# Designing a minibinder against N-acetylglucosamine kinase

The binder covered a surface of N-acetylglucosamine kinase from Flavobacteriaceae that comprised nonpolar and aromatic side chains on strands, a cluster of aspartates, and a largely nonpolar helical stretch.

Target sequence: MILITDSGSTKCDWIALDNDGNQLFKSRTKGMNPAILTLEQLEDRINESSELIASKEKVEKIFFYGAGCGTEKPRLALQNLLENYFQQANEVVVKEDTAAAVYAAVGDRQVLFVF

Starting binder, 65 residues: SRLRMAIERLRAQRSQLEAELAEALRELEEADEEDRPEIKRRIREILEQLKKVKIVLDVTEYLAQ

Predicted starting complex, target first:
């Protein structure tokens, strides 16, 4: 199972894929921002999802994109939490939120005026 | 090769969403003031979907290497 995560400060979307890239499930939790939340709070939010709990031993790879992950200390703390929670994972990647990069790639400055 | 079909599906989704975004941006440029909030909400929804497709596509392409 491959877990792909898109987290803001308010909500966090989790997408589970099989090894063929087919979606197994989607789940939503509260936001997973490691710059403003404790490790206990982050773990409690993962535990909001029955799908994530049921998948603890099935997750082999995690690709987490999220708010607050641009700063090294919170990013590494979240990575360690994910590794300890999903103990069968052999690859855990945590990156900052891609929203700004996506909007820049669109190349239309009018996009900035819709927020 | 199994990931190739997923990649092709995701690239098609991205292209469709990019076309919808271009149309919504043209509609916004031509819109009356009373119509702008609805068009802006639609654009925000398209951008959120594009973000997710881009993330899933980037991961899927990485795994296909």
């Amino acid at each position: 199972m491959i877990l792909i995560t898109d987290s803001g400060s308010t909500k966090c979307d989790w997408i589970a894929l099989d090894n063929d890239g087919n979606q197994l499930f989607k789940s939503r939790t509260k936001g997973m921002n490691p710059a403003i939340l404790t490790l206990e709070q982050l773990e409690d939010r993962i535990n909001e999802s029955s799908e994530l709990i049921a998948s603890k031993e099935k997750v082999e790879k995690i690709f987490f994109y999220g708010a607050g992950c641009g700063t090294e200390k919170p990013r590494l703390a979240l990575q360690n939490l994910l590794e300890n929670y999903f103990q069968q994972a052999n690859e855990v990647v945590v990156k900052e939120d891609t929203a700004a990069a996506v909007y820049a790639a669109v190349g239309d400055r009018q996009v900035l005026f819709v927020f | 090769s199994r990931l190739r079909m997923a990649i092709e599906r995701l690239r098609a989704q991205r292209s469709q969403l990019e076309a919808e975004l271009a149309e919504a941006l043209r509609e916004l440029e031509e819109a009356d003031e009373e119509d702008r909030p609805e068009i802006k909400r639609r654009i925000r929804e398209i951008l959120e979907q594009l973000k997710k497709v881009k993330i899933v596509l980037d991961v899927t392409e990485y795994l296909a290497q």

Binder helix 2 ran across the target's strands, near I4, D6, F63 and Y65, and reached V114. Helix 1 touched target D20 at one end and V106 and V111 farther along. Each variant was made from the template, the best design up to that point. All structures were computed, and every verdict on binding came from a predicted score for the interface, with nothing measured.

## 1. Positions 2, 29 and 40

The mutations were R to P at position 2, E to R at 29 and K to R at 40. Predicted affinity fell sharply. In the template, binder R2 on helix 1 formed a salt bridge with target D20, E29 grazed target Q110, and K40 on helix 2 lay against target V114. The variant had no reliable pose, leaving the cause unexplained.

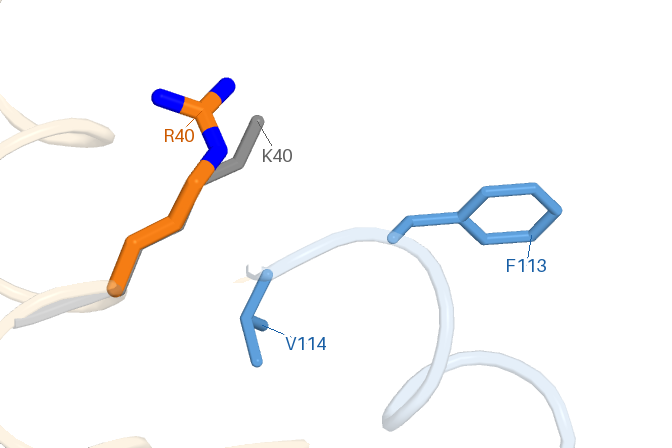
K to R at 40 near target F113 and V114, overlaid on the template's pose, with the old side chain gray, the new orange and the target blue. Each close-up shows one of several predicted models, with close polar atoms joined by dashes; the text counts only contacts that most of the models share.

## 2. Positions 25, 44 and 48

With L to F at position 25, R to M at 44 and E to V at 48, the modelled interface deteriorated greatly. Binder L25 had rested on target D108 and V111, while E48 sat near the like-charged target D6 and D13. No dependable pose emerged, but methionine could not have supplied the side-chain hydrogen bond from binder R44 to the backbone of target V114.

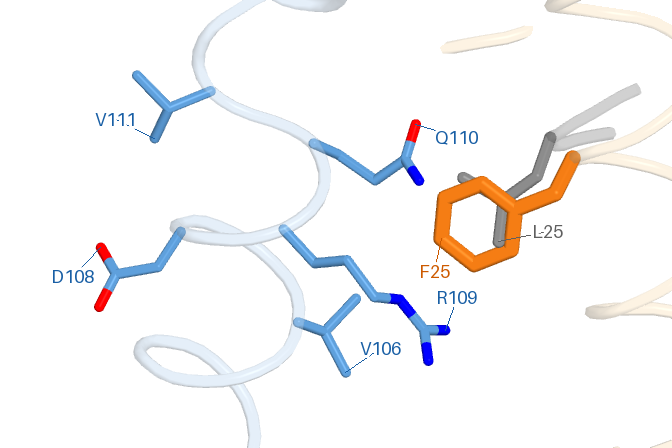
L to F at 25, with target V106, D108 and V111.

## 3. Positions 40 and 58

K to R at position 40 and D to E at 58, both on helix 2, left predicted affinity essentially unchanged, and the template was retained. Arginine touched target V114 as lysine had. The longer glutamate gained a hydrogen bond to target Y65 and a salt bridge with K95, where aspartate had lacked a steady partner. Binder L47, however, lost target V111, perhaps offsetting the gain.

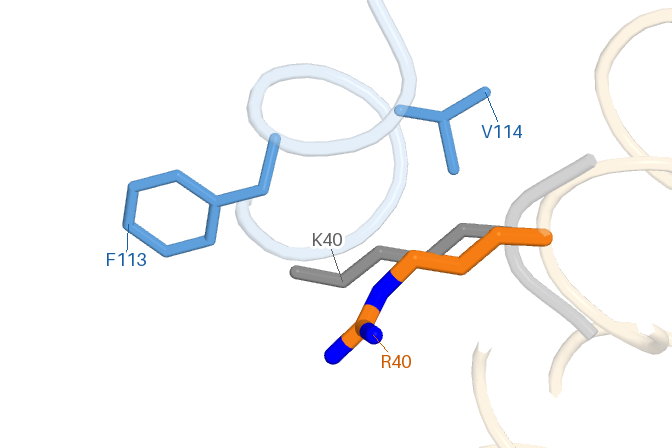
K to R at 40, beside target F113 and V114.

## 4. Positions 44, 59 and 63

This variant combined R to Q at position 44, V to L at 59 and L to Q at 63. It was far inferior by the score. Binder R44 had held target V114 and F115, while V59 and L63 covered the strand patch around target I2, I4 and F63. Added bulk and polarity may have suited that patch poorly, though no trustworthy pose was available to check.

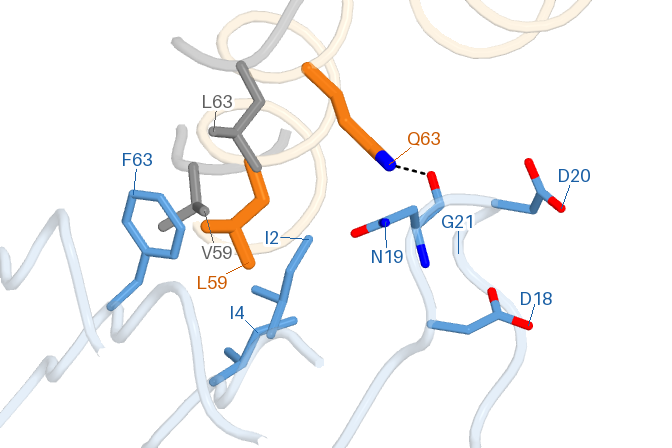
V to L at 59 and L to Q at 63, with target I2, I4 and F63.

## 5. Positions 9, 47 and 63

Predicted affinity decreased steeply with R to H at position 9 and L to F at both 47 and 63. Binder R9 had only brushed target G21 and N22, but L47 nestled against target Y103, V111 and F115, and L63 against I2, K61 and F63. The variant could not be placed with confidence; rigid rings may have crowded the leucine sites.

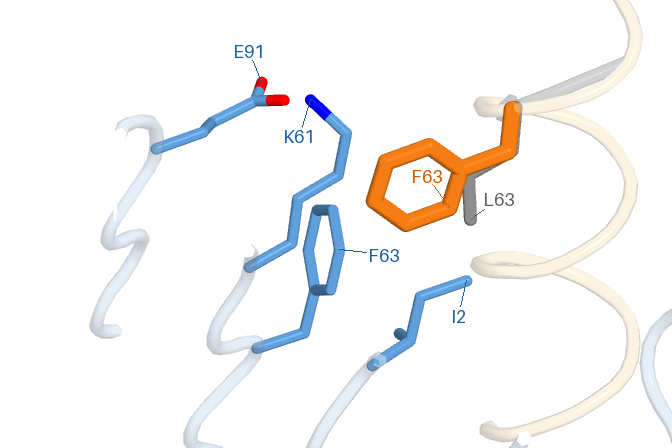
L to F at 63, overlaid on the template's pose near target I2, K61 and F63.

## 6. Positions 25, 51 and 52

After L to A at position 25, K to F at 51 and K to S at 52, the modelled interface deteriorated severely. The helix 2 lysines had formed salt bridges with target D6, D13 and D97. Phenylalanine instead lay against target D6, A100 and F115, and serine skimmed I15, probably leaving the acids uncompensated. The pose shifted, with binder A25 meeting target F113.

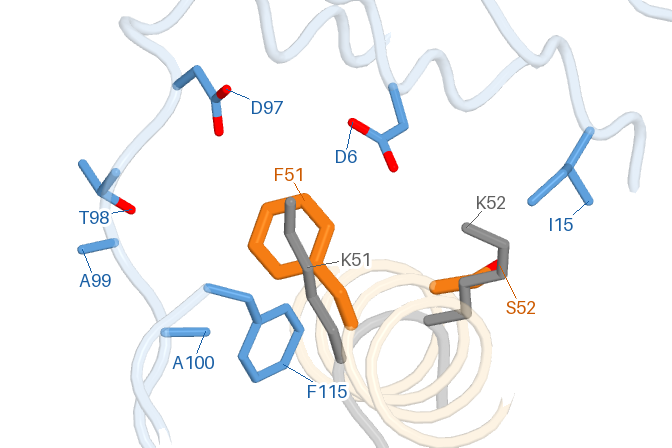
K to F at 51 and K to S at 52, with target D6, I15, D97 and F115.

## 7. Positions 25 and 56

L to Y at position 25 and V to M at 56 gave a variant much inferior by the score. Binder L25 on helix 1 had contacted target D108 and V111, and V56 on helix 2 had contacted target I4. Both replacements were larger, so crowding was plausible, but the pose was too uncertain to tell.

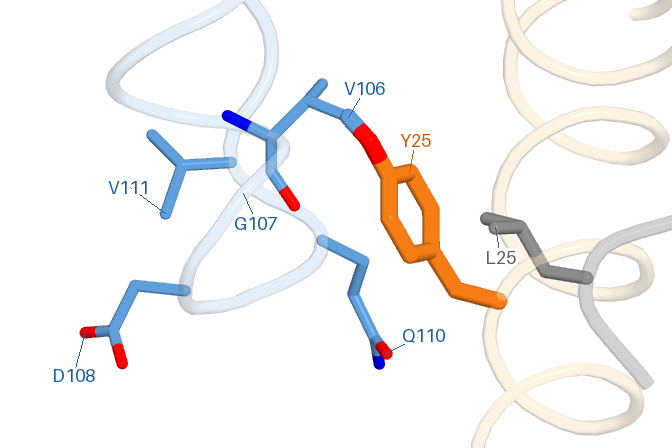
L to Y at 25, near target V106, D108 and V111.

## 8. Positions 2, 54 and 58

The mutations were R to P at position 2, K to M at 54 and D to E at 58. Predicted affinity rose, and this became the template. Binder P2 exchanged a salt bridge for simple contact with target D20. M54 kept lysine's contact with target V102 without placing a charge beside it, plausibly a better match. Binder E58 again engaged target Y65 and K95, although those bonds had brought no net gain in variant 3.

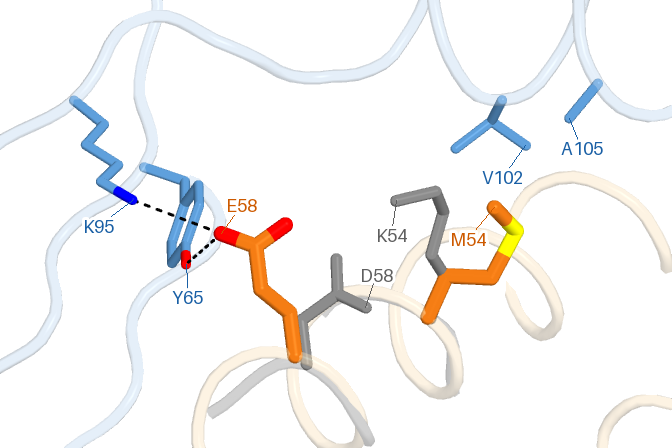
K to M at 54 and D to E at 58, with target Y65, K95 and V102.

## 9. Positions 21, 51 and 59

L to Y at position 21, K to F at 51 and V to E at 59 produced a large fall in predicted affinity. Binder L21 had touched target V106, K51 had paired with target D6 and D97, and V59 had covered target I4, F63 and Y65. No credible pose resulted. Removing a charge from the acids while adding one to a nonpolar patch was probably costly.

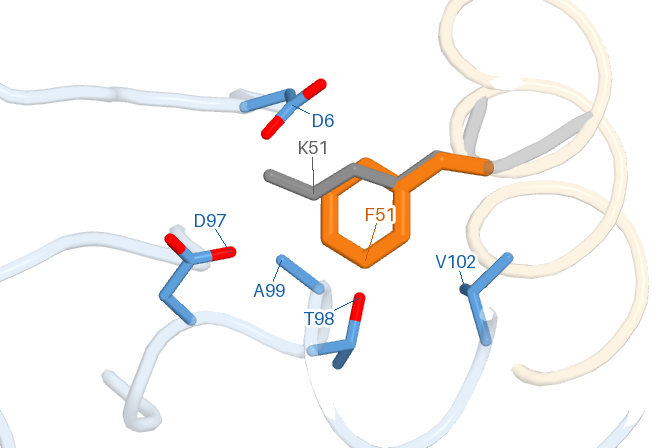
K to F at 51, overlaid on the template's pose near target D6, D97 and V102.

## 10. Positions 40, 56 and 58

With K to R at position 40, V to S at 56 and E to D at 58, predicted affinity decreased greatly. The binder adopted another pose, in which D58 still bonded to target Y65 and K95, but position 40 lost target V114 and position 56 lost target I4. Since variant 3 had tolerated R40 and the starting binder carried D58, the small, polar serine was the likeliest cause.

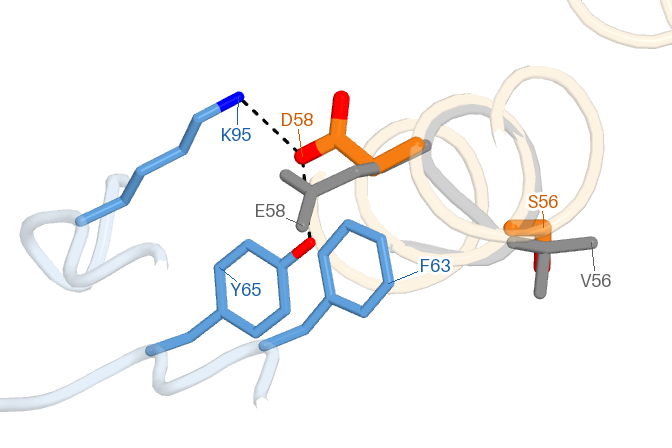
E to D at 58 and V to S at 56 near target F63, Y65 and K95, with the old binder overlaid on the new pose.

## 11. Positions 44 and 51

R to M at position 44 with K to N at 51 was inferior by the score. Binder M44 retained target F115 but lost the hydrogen bond to the V114 backbone. N51 hydrogen-bonded to target D6 and T98 in place of lysine's salt bridges. Neutral side chains apparently anchored helix 2 less well, and its I43 and L47 also lost contacts.

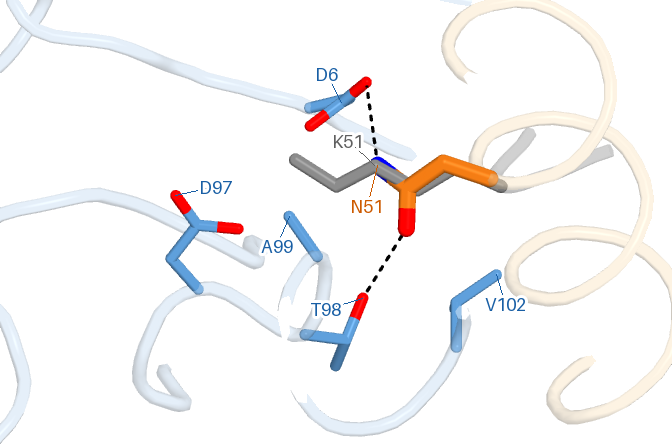
K to N at 51, among target D6, D97, T98 and V102.

## 12. Positions 55 and 58

The modelled interface deteriorated drastically with I to F at position 55 and E to F at 58. Binder I55 had fitted against target D6 and Y65, and E58 had bonded to target Y65 and K95. The pose was unresolved, but phenylalanine could form neither of glutamate's bonds, and two rings on neighbouring turns may have been too bulky.

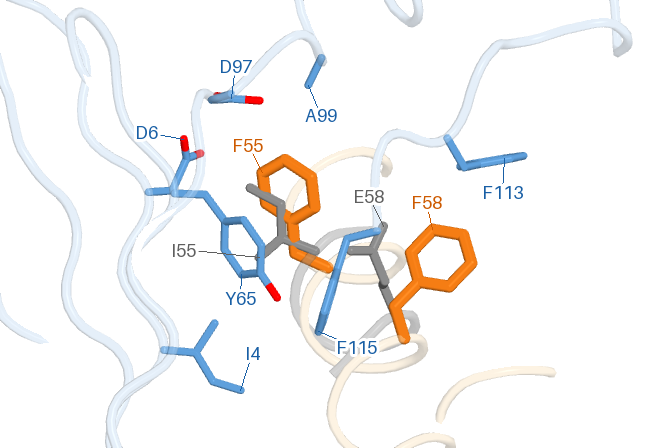
I to F at 55 and E to F at 58, with target I4, D6 and Y65.

## 13. Positions 55 and 59

I to L at position 55 and V to T at 59 lowered predicted affinity substantially. Binder L55 kept target D6 and Y65 and added T98. Threonine, shaped like valine but polar, kept target I4 and F63 and lost Y65. Binder E58 also lost target Y65 and K95, suggesting that even conservative substitutions could disturb this part of helix 2.

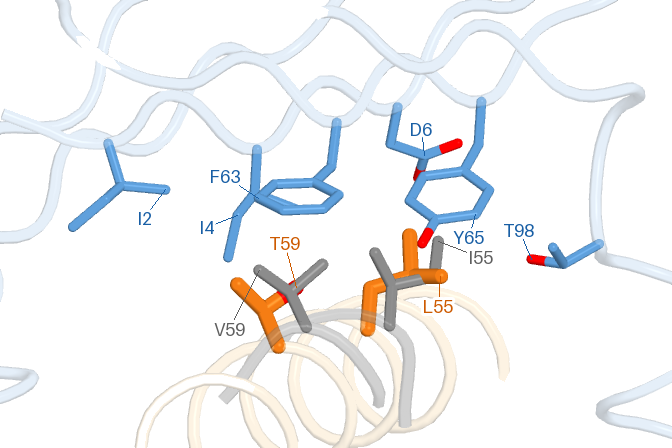
I to L at 55 and V to T at 59, with target I4, F63, Y65 and T98.

## 14. Positions 25, 47 and 62

The variant with L to Q at position 25, L to I at 47 and Y to S at 62 was far inferior by the score. Binder Q25 moved from target D108, Q110 and V111 to R109. I47 gave up target Y103, V111 and F115 and scarcely reached V102. S62 lost tyrosine's contact with target F63 and hydrogen bond to E91. Any of these losses could have contributed.

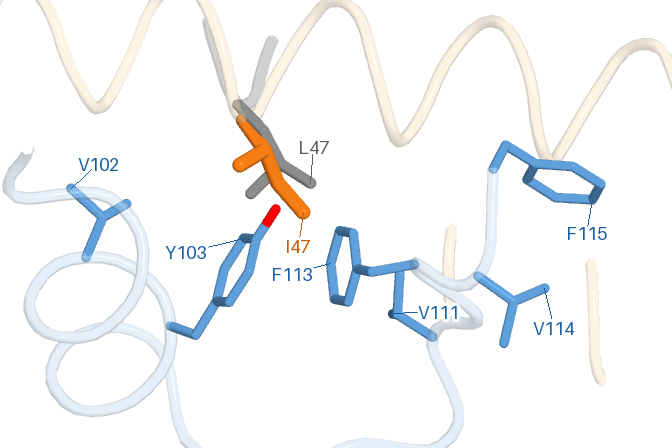
L to I at 47, with target V102, Y103, V111 and F115.

## 15. Positions 29, 40 and 48

With E to R at position 29, K to R at 40 and E to D at 48, the modelled interface improved, and all three were carried forward. Where glutamate had grazed target Q110, binder R29 hydrogen-bonded to it and formed a salt bridge with target D108. R40 stayed on target V114, while D48 lost a salt bridge with target K11 and sat near D6 and D13. The charge reversal seemed the likeliest benefit, though R29 and R40 had also appeared in variant 1, so context evidently mattered.

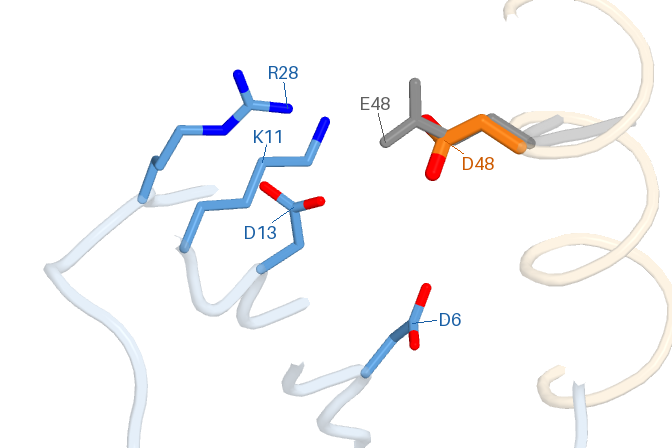
E to D at 48, near target D6, K11 and D13.

## 16. Positions 25, 44 and 60

Predicted affinity fell a long way after L to K at position 25, R to F at 44 and T to Y at 60. Binder K25 traded leucine's packing for a salt bridge with target D108, which binder R29 lost. F44 kept target F115 but not V114. Binder Y60 lay against target L17, which threonine had brushed, and hydrogen-bonded to the G21 backbone, apparently without repaying the losses.

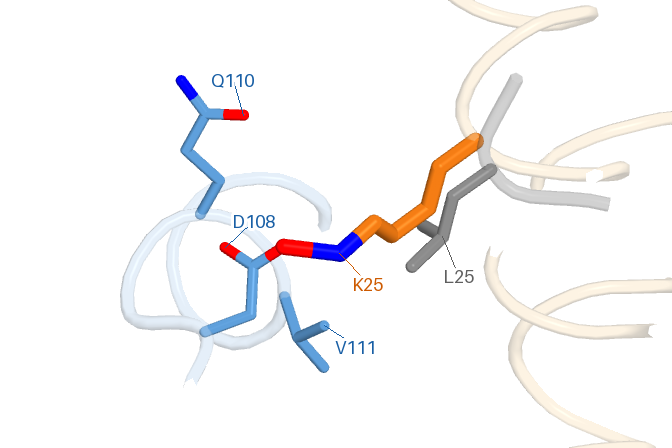
L to K at 25, with target D108, Q110 and V111.

## 17. Positions 48, 55 and 62

D to Q at position 48, I to L at 55 and Y to N at 62 greatly decreased predicted affinity. Binder Q48 removed a like charge near target D6 and D13, but N62 lost target F63 and E91. As in variant 13, binder L55 reached target T98 while E58 lost target Y65, hinting that isoleucine's shape helped seat the helix.

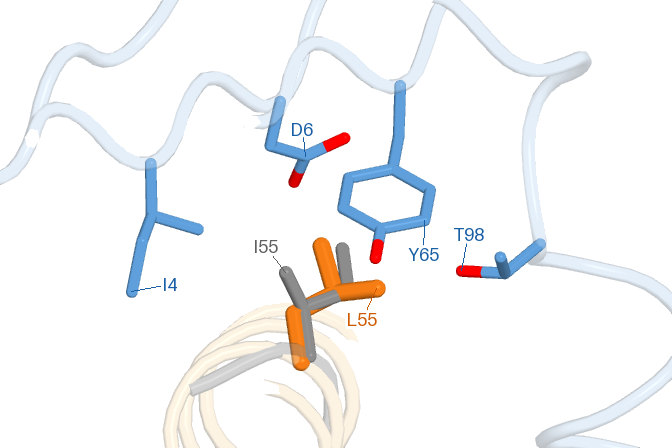
I to L at 55, with target D6, Y65 and T98.

## 18. Positions 2, 3 and 52

The modelled interface deteriorated with P to E at position 2, L to S at 3 and K to H at 52. Binder E2 brought a like charge to target D20, and S3 lost most of leucine's contact there. Binder H52 replaced salt bridges to target D6 and D13 with hydrogen bonds. Histidine is mostly neutral, so both sites probably had a poorer charge match.

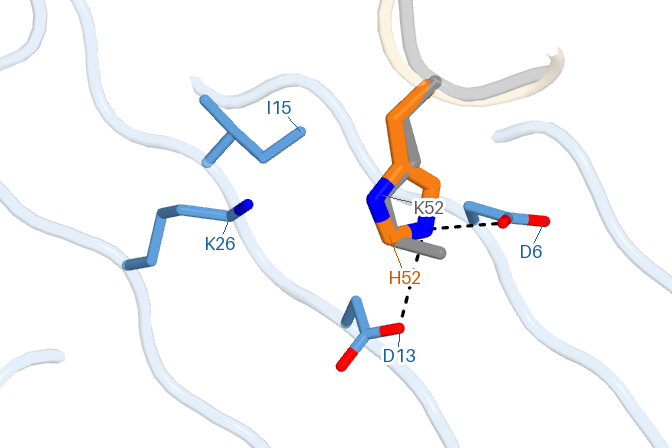
K to H at 52, with target D6, D13 and I15.

## 19. Positions 18 and 21

E to I at position 18 and L to I at 21, both on helix 1, raised predicted affinity and were kept. Binder I18 rested on target A105, where glutamate had made no lasting contact, and I21 preserved leucine's contact with target V106. Binder M54 gained target A101 and A105. This broader nonpolar cover plausibly outweighed the loss of target Y103 by binder L47 and of target A99 by K51.

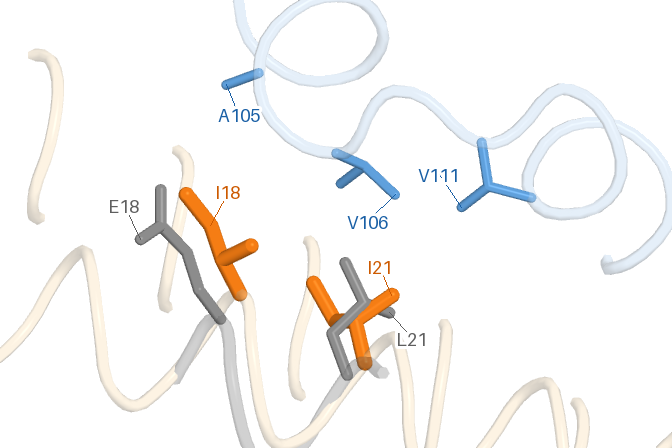
L to I at 21 and E to I at 18, with target A105, V106 and V111.

## What this target wants from a binder

Variant 19 was the best overall, with a confidently predicted interface, and was far superior to the starting binder by the score.

Final binder: SPLRMAIERLRAQRSQLIAEIAEALRELREADEEDRPEIRRRIREILDQLKKVMIVLEVTEYLAQ

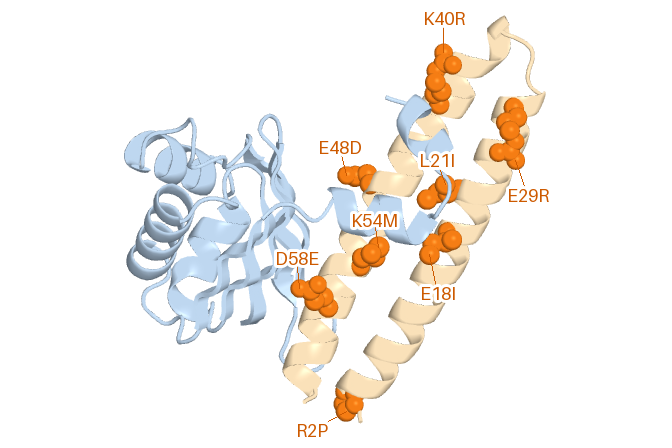
The final complex, with the target pale blue, the binder pale orange and side chains differing from the start as orange spheres.

Because mutations always came in groups, preferences at single positions remained inferences. The predictions favored positive charge facing the target's acids: binder K51 and K52 at target D6, D13 and D97, and R29 at D108. They also favored arginine at binder position 44, bonded to the target V114 backbone.

On the strands around target I2, I4, F63 and Y65, the predictions favored closely fitting aliphatic residues, namely binder I55, V56, V59 and L63, bordered by E58 reaching target K95 and Y62 reaching E91. Along the target's helical stretch from A101 to F115, they favored nonpolar cover from binder I18, I21, L25, L47 and M54.

The predictions argued against uncharged replacements for binder R44, K51 and K52, aromatic rings at 21, 25, 47, 55 and 63, polar residues at 25, 56, 59 and 63, and smaller side chains at 62. Even swaps between leucine and isoleucine depended on the site, accompanying a predicted gain at 21 but large losses at 47 and 55.